# A nanobody against a KTSC domain-containing protein from Alteribacter

Target: MEMEFVQINDQQVKSLAYDDMNQQLHVRYQNGEYLVYYGVKKADYVALQGTADTAGFIDSKIALDYRSERMN

Starting nanobody, numbered sequentially like the target: QVQLVESGGGLVQAGGSLRLSCAASGATIDDYRMTWFRQAPGKEREFVAAVRSSSGYATYLPSVKGRFTISRDNAKNTVYLQMSSLKPEDTAVYYCGGPEFGTYGRGGNPIYWGQGTQVTVSS

Here is the predicted structure of the unmutated complex.
């Protein structure tokens, strides 16, 4: 696979994948929702990886700065 | 066309409570993550709370966790923010919206926002 999903220990987020070439952040939720955030800077993805609250960081930072599309 | 109308704001003393409502029309909210934001004068817009479309999962700004509760009533096409133990620092215009109503561009604004509802907390 060109892109690997990393499993996340979070009550809401199941896994993340970052497509560095296209600057796309893929988010799979425990409830089956799948979103892609576009134009996500690598620094913001690195910050996301370092947070203790993945779902909260996405909602409070990523979702404010980047457009998204629900894939399913 | 989609419209979001916030209501329920007002003047309240510290320690008091308010319930904000966000009534949506022109689209159903069932499939969307709904979000409350706030903006105080001279400050950047700040995330307050969000609720997921299919699970009811919620996320909160740490400073309001335990004091505020976001909820949704999909039958009424409405999102609520129950605010308690209000503090002067909660004074702001509160907006309902969400990036999933369309494109939330780079550094950008959500496509669907109401005009906001003012919350003023006096000491």
């Amino acid at each position: 696979m060109e892109m690997e999903f990393v499993q996340i220990n979070d009550q809401q987020v199941k896994s993340l994948a970052y497509d560095d070439m296209n600057q796309q952040l893929h988010v799979r939720y425990q409830n089956g929702e799948y979103l892609v955030y576009y134009g996500v800077k690598k620094a913001d993805y690195v910050a996301l990886q370092g947070t203790a609250d993945t779902a909260g960081f996405i909602d409070s930072k990523i979702a404010l700065d980047y457009r998204s599309e629900r894939m399913n | 066309q989609v419209q979001l109308v916030e209501s329920g704001g007002g003047l309240v003393q510290a320690g008091g409570s308010l319930r904000l409502s966000c009534a949506a029309s022109g689209a159903t909210i069932d499939d969307y993550r709904m979000t409350w934001f706030r903006q105080a004068p001279g400050k950047e817009r700040e995330f307050v709370a969000a609720v997921r479309s299919s699970s009811g999962y919620a996320t909160y700004l740490p400073s309001v966790k335990g004091r505020f509760t976001i909820s949704r009533d999909n039958a009424k096409n409405t999102v609520y923010l129950q605010m308690s133990s209000l503090k002067p620092e909660d004074t702001a215009v509160y907006y309902c919206g969400g990036p999933e109503f369309g494109t939330y561009g780079r550094g950008g604004n959500p496509i669907y926002w109401g005009q906001g509802t003012q919350v003023t907390v006096s000491s």

All structures and binding outcomes here are a computer model's predictions, and none was measured.

## 1. R52V

R52V was predicted to bind more weakly. Arg52, in CDR2, had formed a salt bridge with the target's Asp59, hydrogen-bonded to its Gln12 and rested against its Tyr29. Valine has neither the charge nor the reach for that job, and the mutant could not be placed reliably.

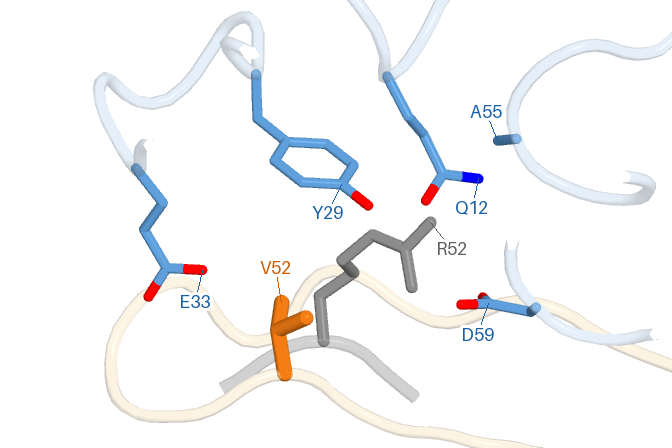
R52V near the target's Gln12, Tyr29 and Asp59, with the old side chain gray, the new one orange and target residues blue. Throughout, dashed lines are the polar contacts of just the one model drawn; the text follows the consensus of the predictions, so the two can differ.

## 2. R33Y and G105S

Together, R33Y and G105S were predicted to be neutral and were not kept. In CDR1, Arg33 had bonded to the target's Tyr37 and Asp59; tyrosine instead lay against Asp59, Ala63 and Leu64 and hydrogen-bonded to the Asp59 backbone. The pose shifted, and Ser105 and nearby CDR3 residues bonded to the target's Ser68. Gains and losses may have cancelled.

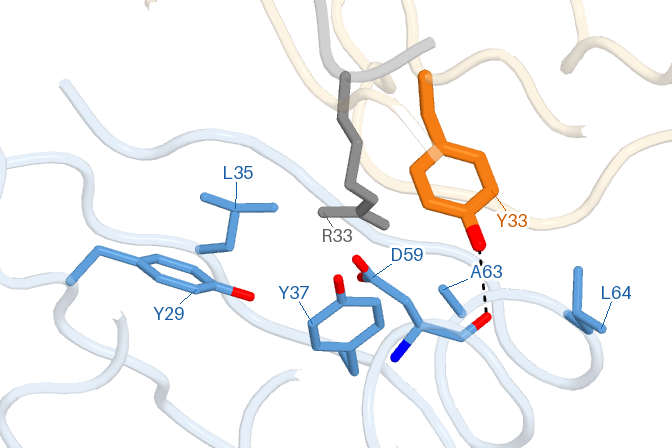
R33Y near the target's Tyr37, Asp59, Ala63 and Leu64.

## 3. S54D and T59L

Combining S54D and T59L in CDR2 was predicted to be deleterious, and left the pose uncertain. Thr59 had nestled against the target's helix at Ala55, Gly56 and Asp59, hydrogen-bonding to the last, which leucine's side chain cannot do. Ser54 had only grazed the target's Asn31 and Glu33, but aspartate might repel that glutamate.

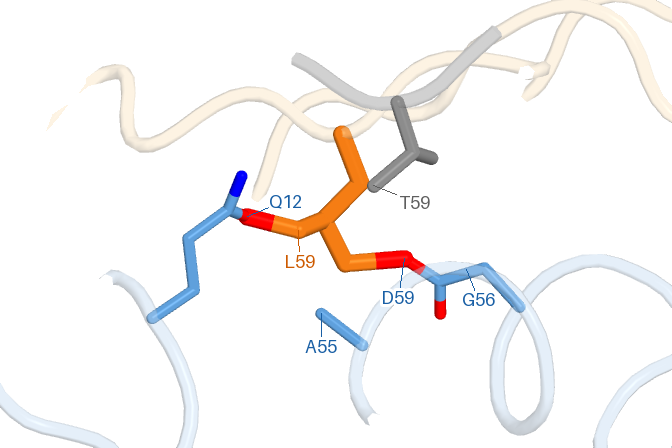
T59L near the target's Ala55, Gly56 and Asp59.

## 4. T59E

With T59E, predicted binding became far weaker, and no dependable pose emerged. Glutamate probably replaced a hydrogen bond to the target's Asp59 with repulsion between neighboring acids.

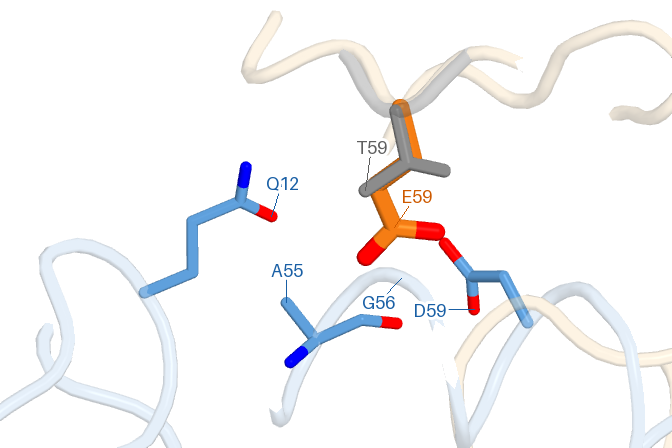
T59E laid onto the earlier pose, near the target's Ala55, Gly56 and Asp59.

## 5. Y57H

Y57H was predicted to bind more weakly. In CDR2, Tyr57 had leaned on Gln12 in a target loop. The smaller, more polar histidine may cover that residue less well, though the model could not settle on a pose.

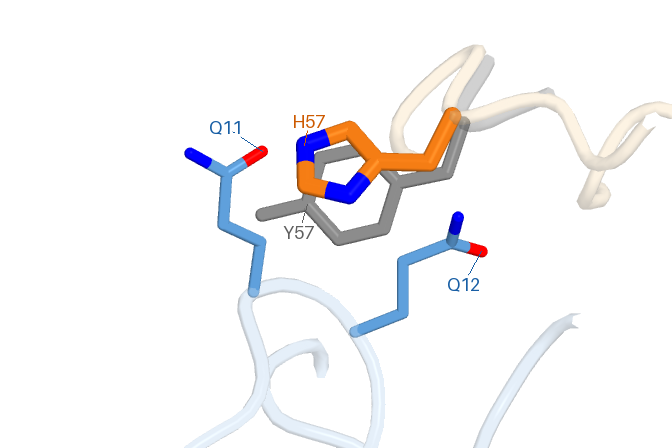
Y57H near the target's Gln11 and Gln12.

## 6. R52Y and Y57T

The pair R52Y and Y57T was predicted to be deleterious, with no trustworthy pose. It removed both the charge facing the target's Asp59 and the ring against its Gln12, and either loss could have mattered.

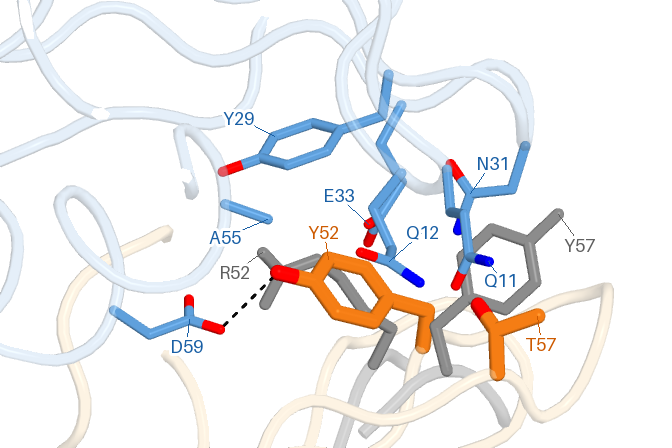
R52Y and Y57T near the target's Gln12, Tyr29 and Asp59.

## 7. R106K and G107R

For R106K with G107R, the prediction was weaker binding and an unresolved pose. Neither CDR3 residue had touched the target consistently, so contacts did not explain this. The loop may have needed glycine's flexibility.

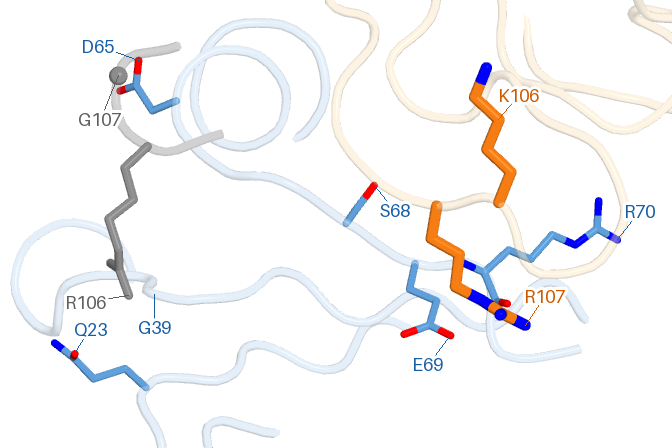
R106K and G107R laid onto the earlier pose, near the target's Asp65, Ser68, Glu69 and Arg70.

## 8. T59R and R106Y

The mutant carrying T59R and R106Y was predicted to bind more weakly and could not be docked convincingly. Arg106 had no lasting contact to lose. Arginine at binder position 59 complements the target's Asp59 in charge, but may be too bulky for threonine's place against the helix.

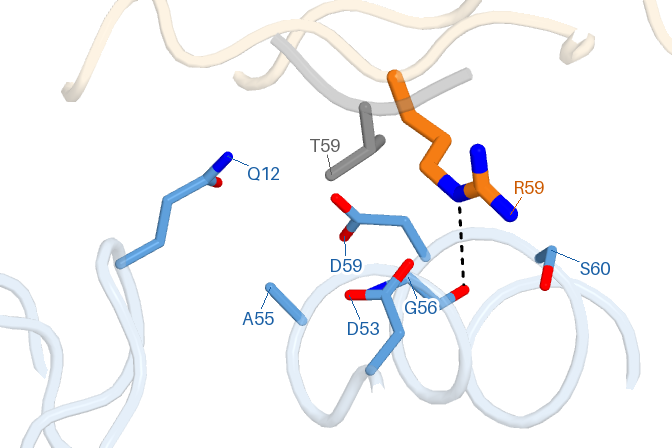
T59R near the target's Ala55, Gly56 and Asp59.

## 9. D31E and Y57H

D31E plus Y57H was predicted to be deleterious, and the pose was unclear. Asp31, in CDR1, had only brushed the target's Arg70. Lengthening that acid did not rescue Y57H, which had already fared poorly alone.

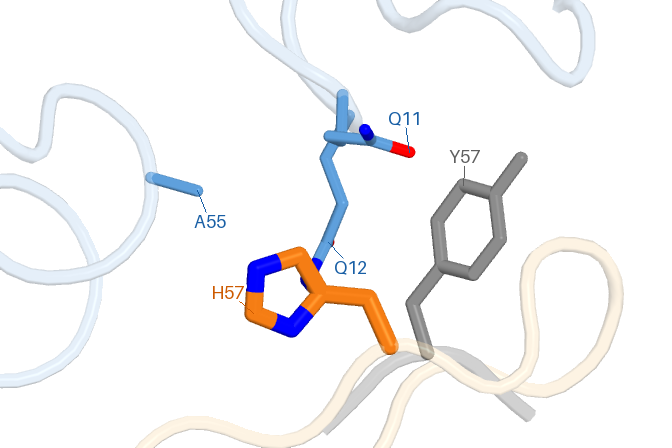
Y57H near the target's Gln11, Gln12 and Ala55.

## 10. Y57A

Y57A lowered predicted binding and gave no reliable pose. Alanine leaves little to cover the target's Gln12. Like histidine and threonine, it suggested that this position needs tyrosine's broad ring.

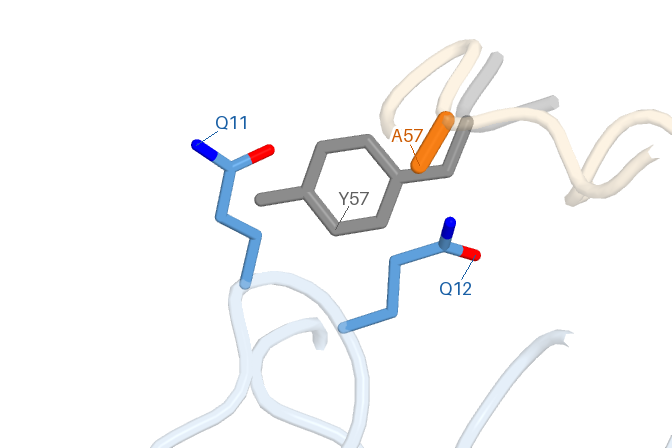
Y57A near the target's Gln11 and Gln12.

## 11. R33M and T103M

R33M with T103M was predicted to bind far more tightly, and became the running best. Met33 gave up arginine's bonds to the target's Tyr37 and Asp59 and settled against Asp59 and Ala63, while the binder's Arg52 picked up Tyr37. A flexible, uncharged chain may suit this spot better than a second arginine beside Asp59. Position 103, in CDR3, made no stable contact before or after, though an indirect effect remained possible.

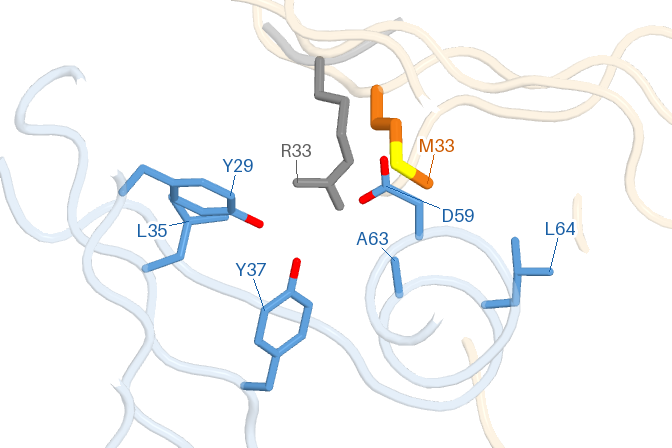
R33M near the target's Tyr37, Asp59 and Ala63.

## 12. I111P

I111P was predicted to be deleterious relative to the new running best. Neither residue at this CDR3 position held a contact with the target, so the cause was unclear; proline may have constrained the loop unfavorably.

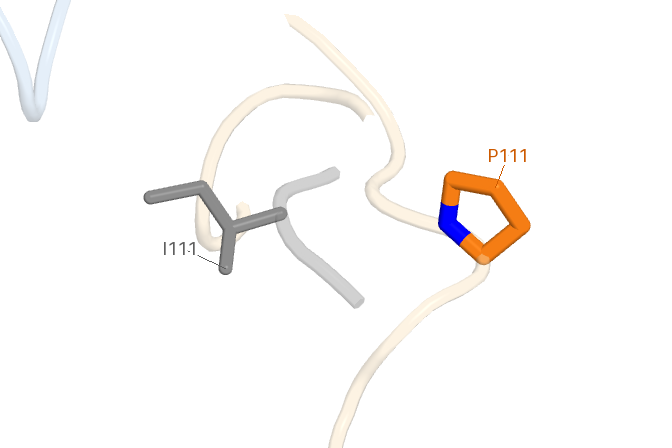
I111P with the old binder laid onto the new pose, and no target residue close enough to draw.

## 13. P99I

P99I was predicted to be beneficial and was carried forward. Proline, in CDR3, had not engaged the target steadily, whereas isoleucine met Ala63 and Leu64, plausibly burying a hydrophobic patch on the helix. The pose shifted too. The binder's Phe101 reached the target's Leu35, and Arg52 traded hydrogen bonds with the target's Tyr29 and Tyr37 for links to Glu33 and Arg70.

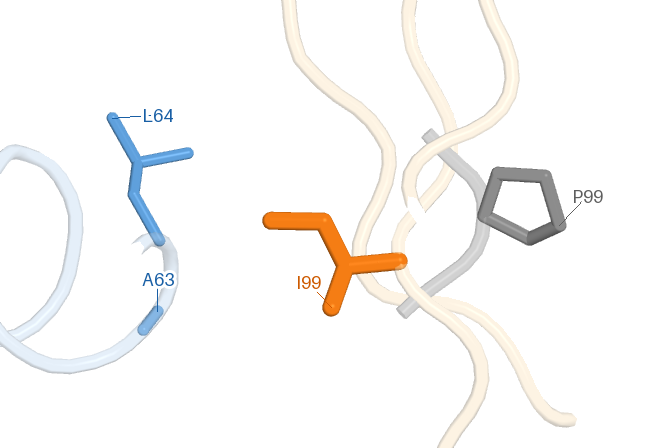
P99I near the target's Ala63 and Leu64.

## 14. F101R and Y104F

Making F101R and Y104F in CDR3 gave a mutant predicted to bind far more weakly. Phe101 had lain across Leu35 and Arg70 on the target's strands. Arginine lost Leu35 and brought positive charge close to Arg70, a likely penalty. Position 104 also lost its faint contact with the target's Arg67.

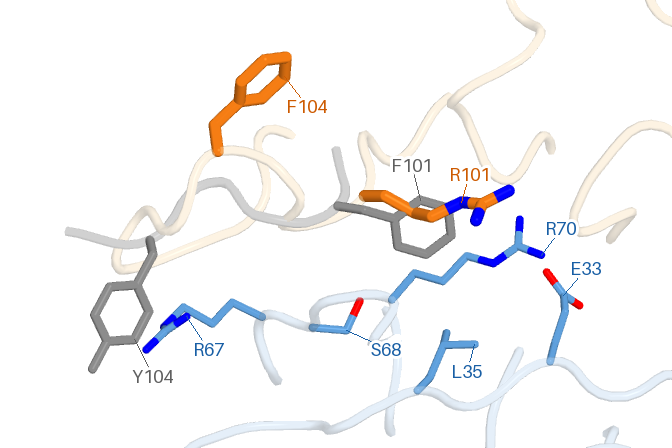
F101R and Y104F near the target's Leu35, Arg67 and Arg70.

## 15. D31V and R52K

D31V with R52K was predicted to be deleterious. Lys52 kept the target's Asp59 and Tyr29 but lost Glu33 and Arg70, perhaps because lysine cannot bridge partners as arginine's forked tip does. Val31 also dropped aspartate's light contact with the target's Arg70, so the causes could not be separated.

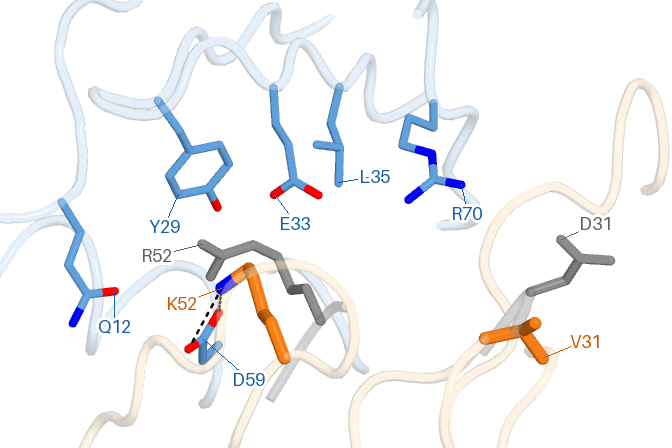
D31V and R52K near the target's Tyr29, Glu33, Asp59 and Arg70.

## 16. S55A and F101E

Predicted binding weakened with S55A and F101E. In CDR2, position 55 only skimmed the target either way. Glu101 scarcely reached the target's Leu35 and Arg70, despite complementing the arginine's charge. With both charges now tried, hydrophobic coverage seemed to be what this position supplied.

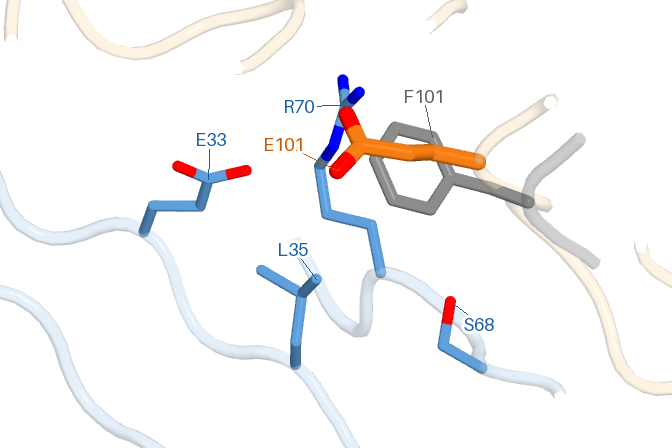
F101E near the target's Leu35 and Arg70.

## 17. M33R

The reversion M33R was predicted to bind far more weakly. Arginine regained its hydrogen bond to the target's Tyr37 and salt bridge with Asp59, but the binder's Ile99 lost Ala63 and its Arg52 lost Arg70. Because Met103 stayed, this isolated the value of Met33 in this background. A salt bridge can apparently cost more in neighboring fit than it returns.

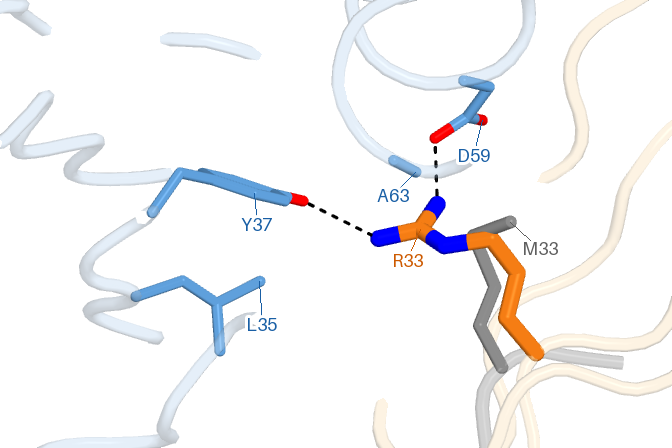
M33R near the target's Tyr37, Asp59 and Ala63.

## 18. S54R and G108T

S54R with G108T was predicted to bind more tightly and became the running best. Ser54 had made no consistent contact; arginine stretched along the target's Glu33 and Arg70, despite sharing the latter's charge. The binder's Ser53 bonded to Arg70, and its Arg52 switched from Glu33 and Arg70 back to Tyr29 and Tyr37. In CDR3, Thr108 lost glycine's marginal contact with the target's Arg67. The added CDR2 contacts may explain the gain, but neither mutation was tested alone.

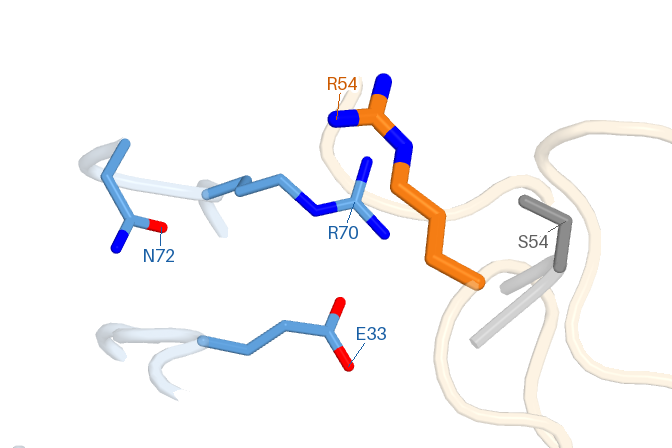
S54R near the target's Glu33, Arg70 and Asn72.

## 19. D31F

D31F was predicted to be deleterious. Asp31 had by now formed a salt bridge with the target's Arg70, whereas phenylalanine found no steady partner, and the binder's Ser53 lost Arg70 too. The acid may have helped offset the positive charges gathered there.

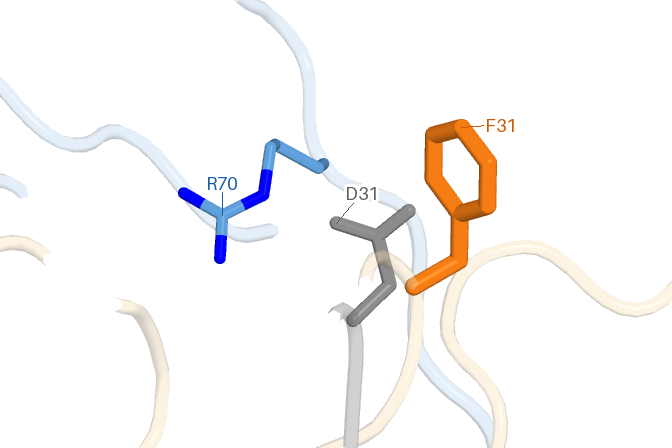
D31F near the target's Arg70.

## What this target wants

The best design came from mutant 18, carried R33M, S54R, P99I, T103M and G108T, and was predicted to bind far more tightly than the start, with a confidently modelled interface.

Final nanobody: QVQLVESGGGLVQAGGSLRLSCAASGATIDDYMMTWFRQAPGKEREFVAAVRSRSGYATYLPSVKGRFTISRDNAKNTVYLQMSSLKPEDTAVYYCGGIEFGMYGRGTNPIYWGQGTQVTVSS

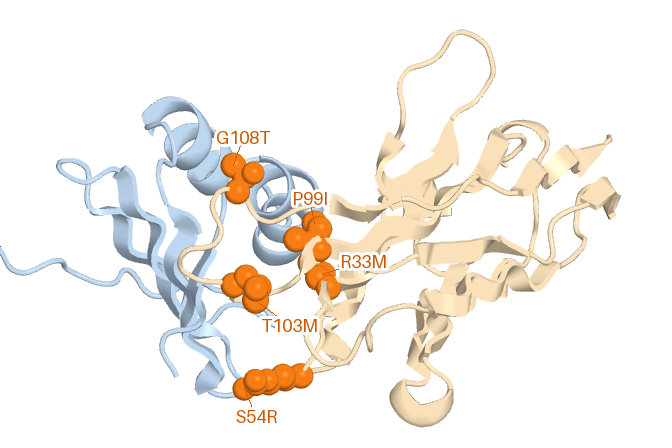
The final complex, with the target pale blue, the binder pale orange and side chains that differ from the start as orange spheres.

Along the target's helix, the predictions favored a hydrophobic face: Met33 against Asp59 and Ala63, and Ile99 against Ala63 and Leu64, supported by the framework's unmutated Phe37 and Phe47. The target's Asp59 was best served by the binder's long, charged Arg52 and small, hydrogen-bonding Thr59.

Away from the helix, they favored aromatic rings, with Tyr57 on the target's Gln12, Tyr29 and Asn31, and Phe101 across its Leu35 and Arg70. That arginine also suited an acid at binder position 31, and accepted Arg54 alongside it, although that mutation arrived with Thr108.

The predictions argued against arginine at binder position 33, acidic or bulky residues at 59, smaller residues at 57, either charge at 101, proline at 111, and giving up Arg52 or Asp31.